Editing a nanobody against a y4mF family transcriptional regulator

The starting design is a 126-residue nanobody that lies along a largely helical face of a y4mF family transcriptional regulator from an unclassified Variovorax. All structures and binding effects here come from computation, and none is an experimental finding.

Target: MGRMNVNDAAAQARESEEFEASLLQDPEVRFGFDNYEMLKQIGAFLREMRKEGALSQEGLEAASGIGQAEISRLETGEMERGPSLLTLVRLAHAAGKRLVLGLEDLEGQTSEPRRVISL

Starting nanobody: QVQLVESGGGLVQAGGSLRLSCAVSGRTSDIFAMGWFRQAPGKEREFVAGIVVSNGKTYVADSAKGRFTISRDNAKNSVYLQMDSLKPEDTALYYCAALAFDPSSGYGTVKRKYYWGQGTQVTVSS

Modelled complex:
């Protein structure tokens, strides 16, 4: 992989930020952007969980009862709404994992106690 | 990995029309939004129009409102910019762009990724 040209990378980064800023002026788009990012994060999380369990999507279907097509959509983030918490727990259990639900302050204060439950 | 290839640029008389196309390939399911930018000689690149993939909502810059329309064809994986009532001021290199979220290493980690085409020239003569 060749060395990146600093001027080219900086110019593209600035123009990319302008693209994002132009779209996110609309609050409805901003809300949709944040949700879309979260759904992609959940999807990536589920895919890694399945792979750690050494399961195919079909194997996860067999173990969870959730259809392979739905698992595929969840893993790619291709949905208008996120999965239910119960769906996430069922998938985790089928992959031999336990979900942990915790809270932290949005400001990122590390001295605050975190509340954690195991599902 | 998303690839964007623009086409449809050219020379046109003022008052004329052009339709720009952007062919999209690769992992298109990761794309949140697409748009068109332009850069005239000696000027900064500027936003022209954008479309949010999931709901089809469109946005057009004030300089292009009423004259330019952005649209998307899911079946052809293409985004279009219909440019009507063209003016010499619309002369620019037009870029297709995509805002996507790509997976990266680590649990639940995704990264915002911006893809740009190489551009297609639009020249409007008076």
């Amino acid at each position: 992989m060749g060395r990146m040209n600093v001027n080219d990378a900086a110019a593209q980064a600035r123009e990319s930020e302008e693209f994002e800023a132009s779209l996110l002026q609309d609050p409805e788009v901003r809300f949709g952007f944040d949700n879309y990012e979260m759904l992609k994060q959940i999807g990536a999380f589920l895919r890694e969980m399945r792979k750690e369990g050494a399961l195919s999507q079909e194997g996860l279907e067999a173990a969870s009862g959730i259809g392979q097509a739905e698992i595929s959509r969840l893993e790619t983030g291709e949905m208008e709404r996120g999965p239910s918490l119960l769906t996430l727990v069922r998938l985790a259990h089928a992959a031999g994992k336990r979900l942990v639900l915790g809270l932290e302050d949005l400001e990122g204060q590390t001295s605050e106690p975190r509340r954690v439950i195991s599902l | 990995q998303v690839q964007l290839v623009e086409s449809g640029g050219g020379l046109v008389q003022a008052g004329g029309s052009l339709r720009l196309s952007c062919a999209v390939s690769g992992r298109t399911s990761d794309i949140f939004a697409m748009g068109w930018f332009r850069q005239a000689p000696g000027k900064e690149r500027e936003f022209v129009a954008g479309i949010v993939v999931s709901n089809g909502k469109t946005y057009v810059a004030d300089s292009a409102k009423g004259r330019f329309t952005i649209s998307r064809d899911n079946a052809k994986n293409s985004v279009y910019l219909q440019m009507d009532s063209l003016k010499p001021e619309d002369t620019a290199l037009y870029y297709c762009a995509a805002l996507a979220f790509d997976p990266s290493s680590g649990y639940g980690t995704v990264k915002r990724k911006y893809y740009w085409g190489q551009g297609t020239q639009v020249t409007v003569s008076s």

Residues are numbered sequentially along each chain, without an antibody numbering scheme. Of the nanobody's three binding loops, CDR1 meets the target around Tyr36, CDR2 sits by Asp26 and Val29, and CDR3 stretches from Ser16 to Glu52. Framework residues help cover the target's Phe19 and Leu23. Each round edits the best design so far, called the reference, and is compared with it.

1. The binder's Arg112, in CDR3, rests against the target's Phe33 and forms a salt bridge with Glu20. Does the nanobody bind better with Arg112→Leu? No, it is predicted to bind worse, and no reliable pose emerges. Leucine can pack against a ring but cannot pair with a carboxylate, so the missing charge is a likely cause.

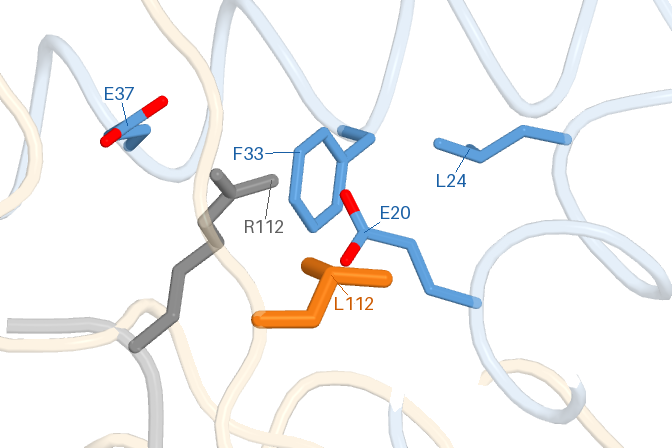
Arg112→Leu laid onto the reference pose, with the old side chain gray, the new one orange, and target residues Glu20, Leu24, Phe33 and Glu37 blue. In every panel, a dashed line is a polar contact in that particular model; only those that persist from model to model count as bonds in the text.

2. Also in CDR3, Tyr107 lies against the target's Phe45, Glu48 and Met49 and hydrogen-bonds to Glu52, while Arg112 still pairs with Glu20. Does Tyr107→Met + Arg112→Tyr help, hurt or make no difference? It hurts predicted binding, and the pose is uncertain. Each edit removes a polar link to a glutamate, but their effects cannot be separated.

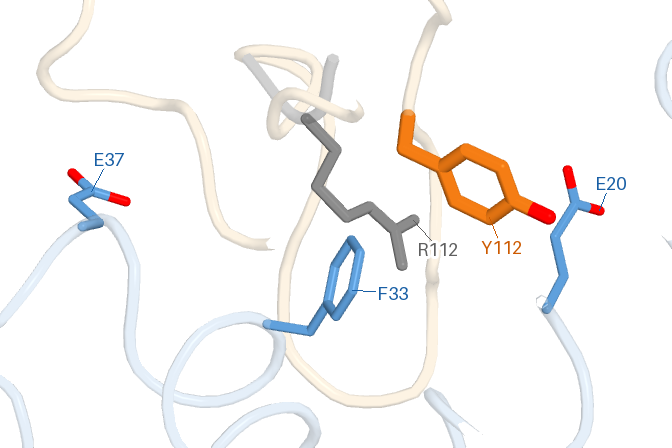
Arg112→Tyr beside target Glu20, Phe33 and Glu37.

3. The binder's Phe32, in CDR1, nestles among the target's Val29, Gly32, Phe33 and Tyr36. After Phe32→Arg, would you expect the nanobody to attach better? No, it is modelled to attach far less well, with no dependable placement. A flexible, charged side chain probably suits this largely nonpolar patch poorly.

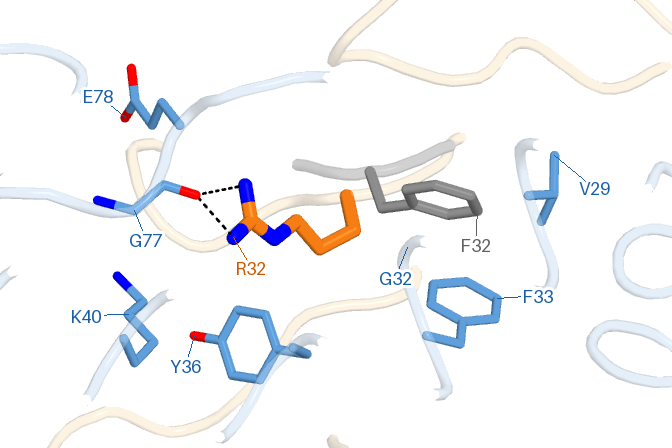
Phe32→Arg among target Val29, Gly32, Phe33 and Tyr36.

4. Is binding better with Phe32→Asn, which puts a small, neutral amide in the same patch? No, the prediction is again far worse, and the pose is unresolved. Charge alone therefore cannot explain both results; losing the broad ring may be the common cause.

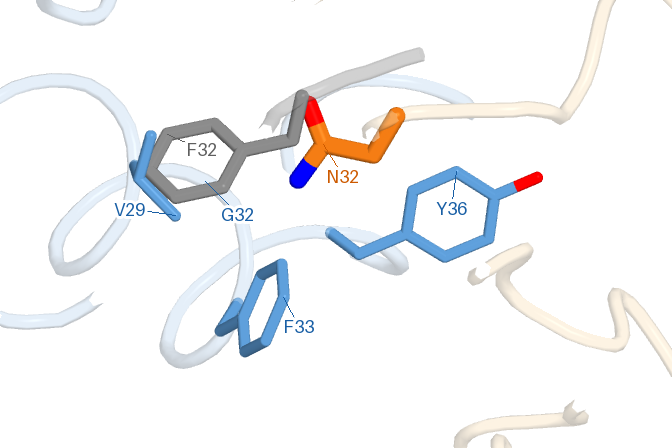
Phe32→Asn with target Val29, Gly32, Phe33 and Tyr36.

5. The binder's Asp30, in CDR1, forms a salt bridge with the target's Lys40 and hydrogen-bonds through its own backbone to Tyr36. How would you rate Asp30→Tyr? It hurts computed binding and leaves the placement in doubt. Tyrosine could keep the backbone bond, but it has no negative charge to offer the lysine.

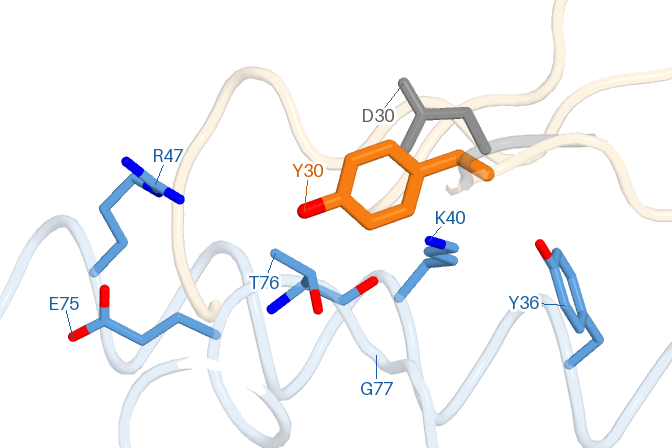
Asp30→Tyr laid onto the reference pose, near target Tyr36, Lys40 and Arg47.

6. The binder's Gly35, in CDR1, only grazes the target's Phe19. Its Tyr114, in CDR3, touches Ser16 and hydrogen-bonds to Glu20. Does it attach better after Gly35→Phe + Tyr114→His? No, it is predicted to attach less well, without a trustworthy pose. A ring in place of glycine may cause crowding, but this pair cannot show which edit is responsible.

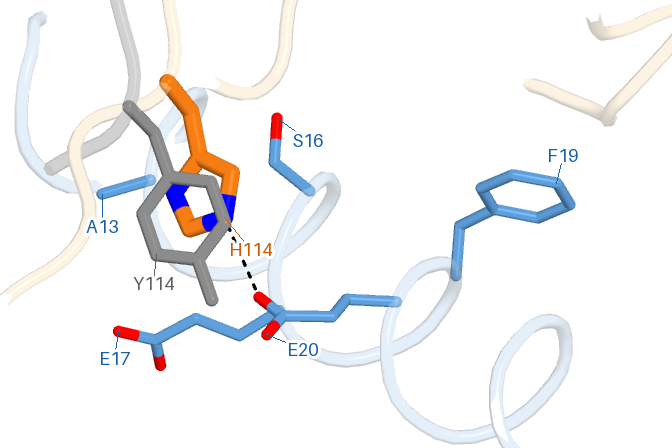
Tyr114→His near target Ser16, Phe19 and Glu20.

7. The binder's Phe101, in CDR3, sits against the target's Phe33, Tyr36, Glu37 and Lys40. Does it bind better with Phe101→Ile? Yes, predicted binding is better, and this becomes the reference. Isoleucine touches the same residues, while the binder's Arg112 gains a salt bridge to Glu37. The smaller side chain may preserve the packing while making room for that pairing.

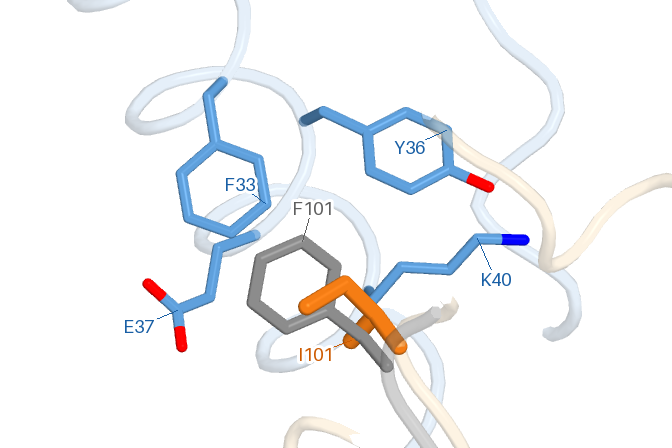
Phe101→Ile against target Phe33, Tyr36, Glu37 and Lys40.

8. The binder's Asp30 still pairs with the target's Lys40. Is Asp30→Leu helpful, harmful or neutral? It is very harmful in the prediction, and no convincing pose remains. Leucine and tyrosine differ in shape but both lack the charge, which suggests that the salt bridge matters.

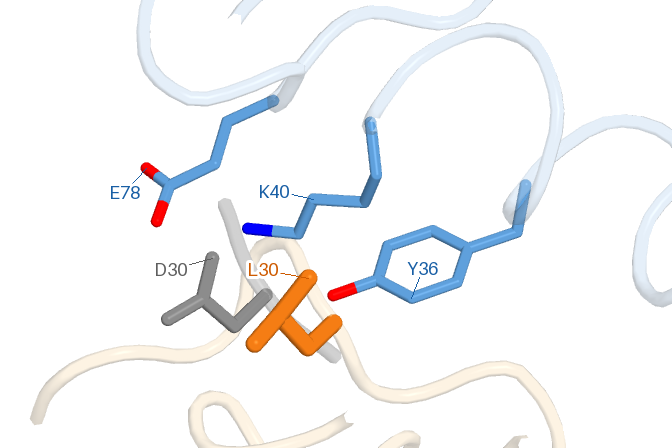
Asp30→Leu near target Tyr36, Lys40 and Glu78.

9. The binder's Phe32 occupies the patch between the target's Val29 and Tyr36, and its Tyr59, in CDR2, now leans on Leu23. Will it attach better after Phe32→Tyr + Tyr59→Trp? Yes, it is computed to attach better, and both edits join the reference. Tyr32 keeps a ring in the patch and hydrogen-bonds to the backbone of the target's Val29 and Phe33. Trp59 covers Leu23 and Val29 and bonds to the Leu23 backbone. Nearby framework packing grows, though the binder's Ser29 and Ile31 each lose a backbone bond. Rings that also donate hydrogen bonds seem to suit this surface, but neither edit can be credited alone.

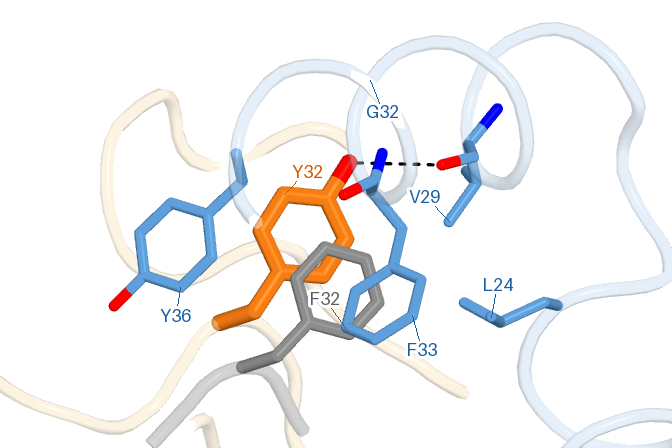
Phe32→Tyr among target Leu24, Val29, Gly32, Phe33 and Tyr36.

10. In this reference, the binder's Tyr114 touches the target's Ser16 and Phe19 and hydrogen-bonds to Glu20. Is binding better with Tyr114→His by itself? Yes, it is predicted to be better, so the edit is carried forward. Histidine keeps those contacts and also packs against Glu20, where its compact polar ring may fit more closely. This casts suspicion on Gly35→Phe in round 6, although the reference has changed since then.

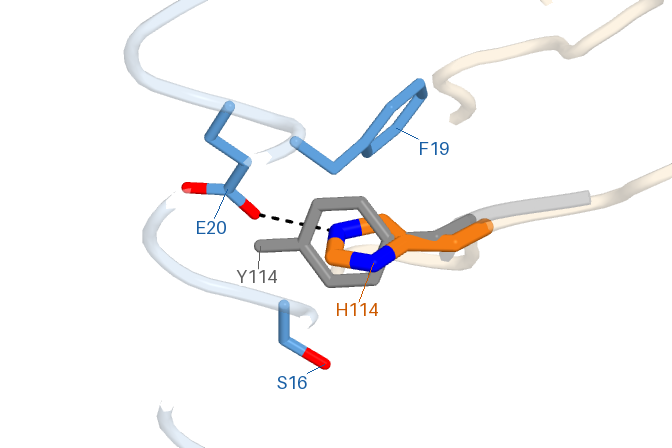
Tyr114→His with target Ser16, Phe19 and Glu20.

11. The binder's Val52, in CDR2, touches the target's Val29, and its Leu99, in CDR3, sits among Phe19, Leu23, Leu24 and Phe33. What is your verdict on Val52→Gln + Leu99→Gln? It hurts modelled binding badly, and the pose cannot be trusted. Burying amides against oily side chains is probably costly, though either edit or both could be responsible.

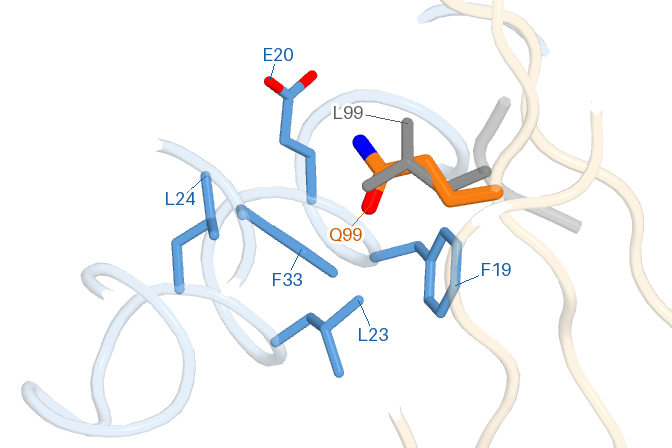
Leu99→Gln among target Phe19, Leu23, Leu24 and Phe33.

12. The binder's His114 lies against the target's Ser16 and Phe19 and bonds to Glu20. Does the nanobody attach better after His114→Val? No, it is expected to attach far less well, and its placement is unclear. Valine lacks both the ring and the hydrogen-bond donor that tyrosine and histidine share, and either loss may matter.

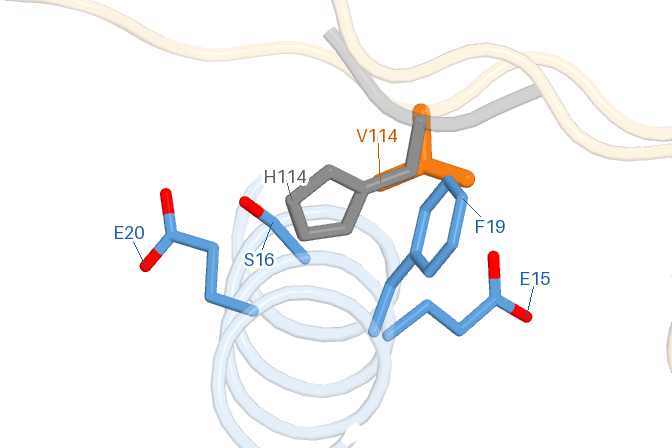
His114→Val near target Glu15, Ser16, Phe19 and Glu20.

13. At the base of CDR3, the binder's Ala97 touches the target's Phe19. Does it bind better with Ala97→Met? No, predicted binding is far worse. Methionine reaches Ser16 as well as Phe19, but the pose shifts, and the binder's Tyr32 loses contact with Val29 and Gly32 while picking up a bond to Glu20. The extra bulk probably pushes the nanobody out of its seat.

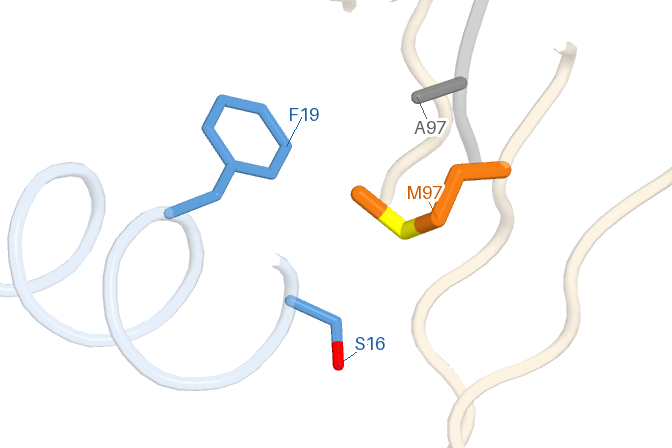
Ala97→Met beside target Ser16 and Phe19.

14. Does Ala97→Asp, a shorter, charged replacement beside the target's Phe19, help, hurt or change little? It hurts greatly in the prediction. Aspartate still touches Phe19, while the binder's Ser29 loses its bond to Tyr36 and its Tyr32 stops packing on Val29. These small changes hardly explain so large a drop. The site may tolerate neither added size nor a buried charge.

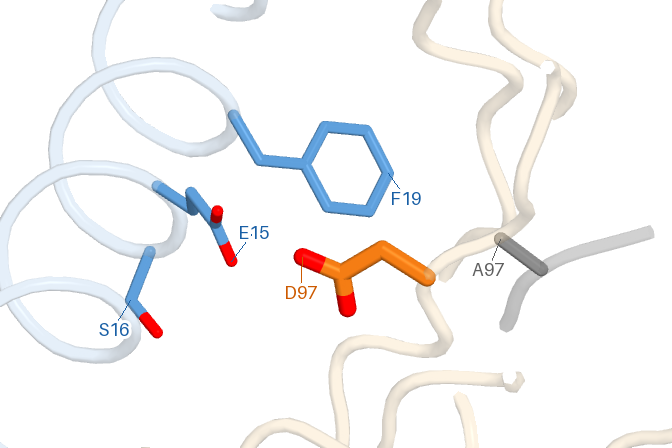
Ala97→Asp near target Glu15, Ser16 and Phe19.

15. The binder's Tyr32 contacts the target's Leu24, Val29, Gly32, Phe33 and Tyr36, with hydrogen bonds to the backbone there. Can you say whether it attaches better after Tyr32→Leu? No, computed attachment is far weaker, with no settled pose. Taken with arginine and asparagine, this suggests that being nonpolar is not enough and the patch needs an aromatic ring.

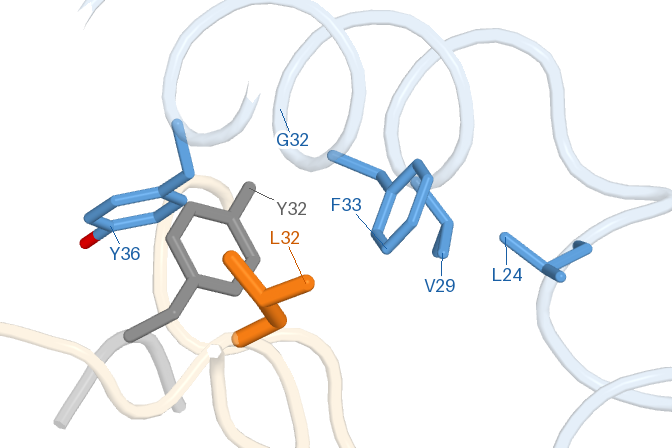
Tyr32→Leu among target Leu24, Val29, Gly32, Phe33 and Tyr36.

The best design is the reference from round 10, carrying Phe32→Tyr + Tyr59→Trp + Phe101→Ile + Tyr114→His. It is predicted to bind far better than the start, with a confidently modelled interface.

Final nanobody: QVQLVESGGGLVQAGGSLRLSCAVSGRTSDIYAMGWFRQAPGKEREFVAGIVVSNGKTWVADSAKGRFTISRDNAKNSVYLQMDSLKPEDTALYYCAALAIDPSSGYGTVKRKHYWGQGTQVTVSS

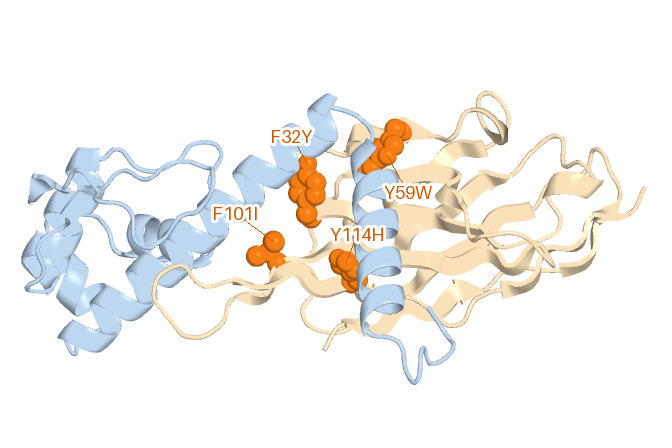
The final complex, with the target pale blue, the nanobody pale orange, and the side chains that differ from the start as orange spheres.

For this target, the predictions favor a nonpolar center with polar partners around it. On the binder, they favor an aromatic ring at position 32, against the target's Val29, Phe33 and Tyr36, with Tyr32 and Trp59 as the best combination tried. Position 101 does better with isoleucine than phenylalanine, and position 97 is best left small beside the target's Phe19. The binder's Val52, Leu99 and Tyr107 appear worth keeping, though each was changed only as part of a pair.

Around that center, the predictions favor the binder's Asp30 opposite the target's Lys40, its Arg112 between Glu20 and Glu37, and a polar ring at 114, preferably histidine, bonding to Glu20. They argue against removing those charges, giving up the ring at 32 or 114, adding bulk or charge at 97, and placing polar side chains at both 52 and 99.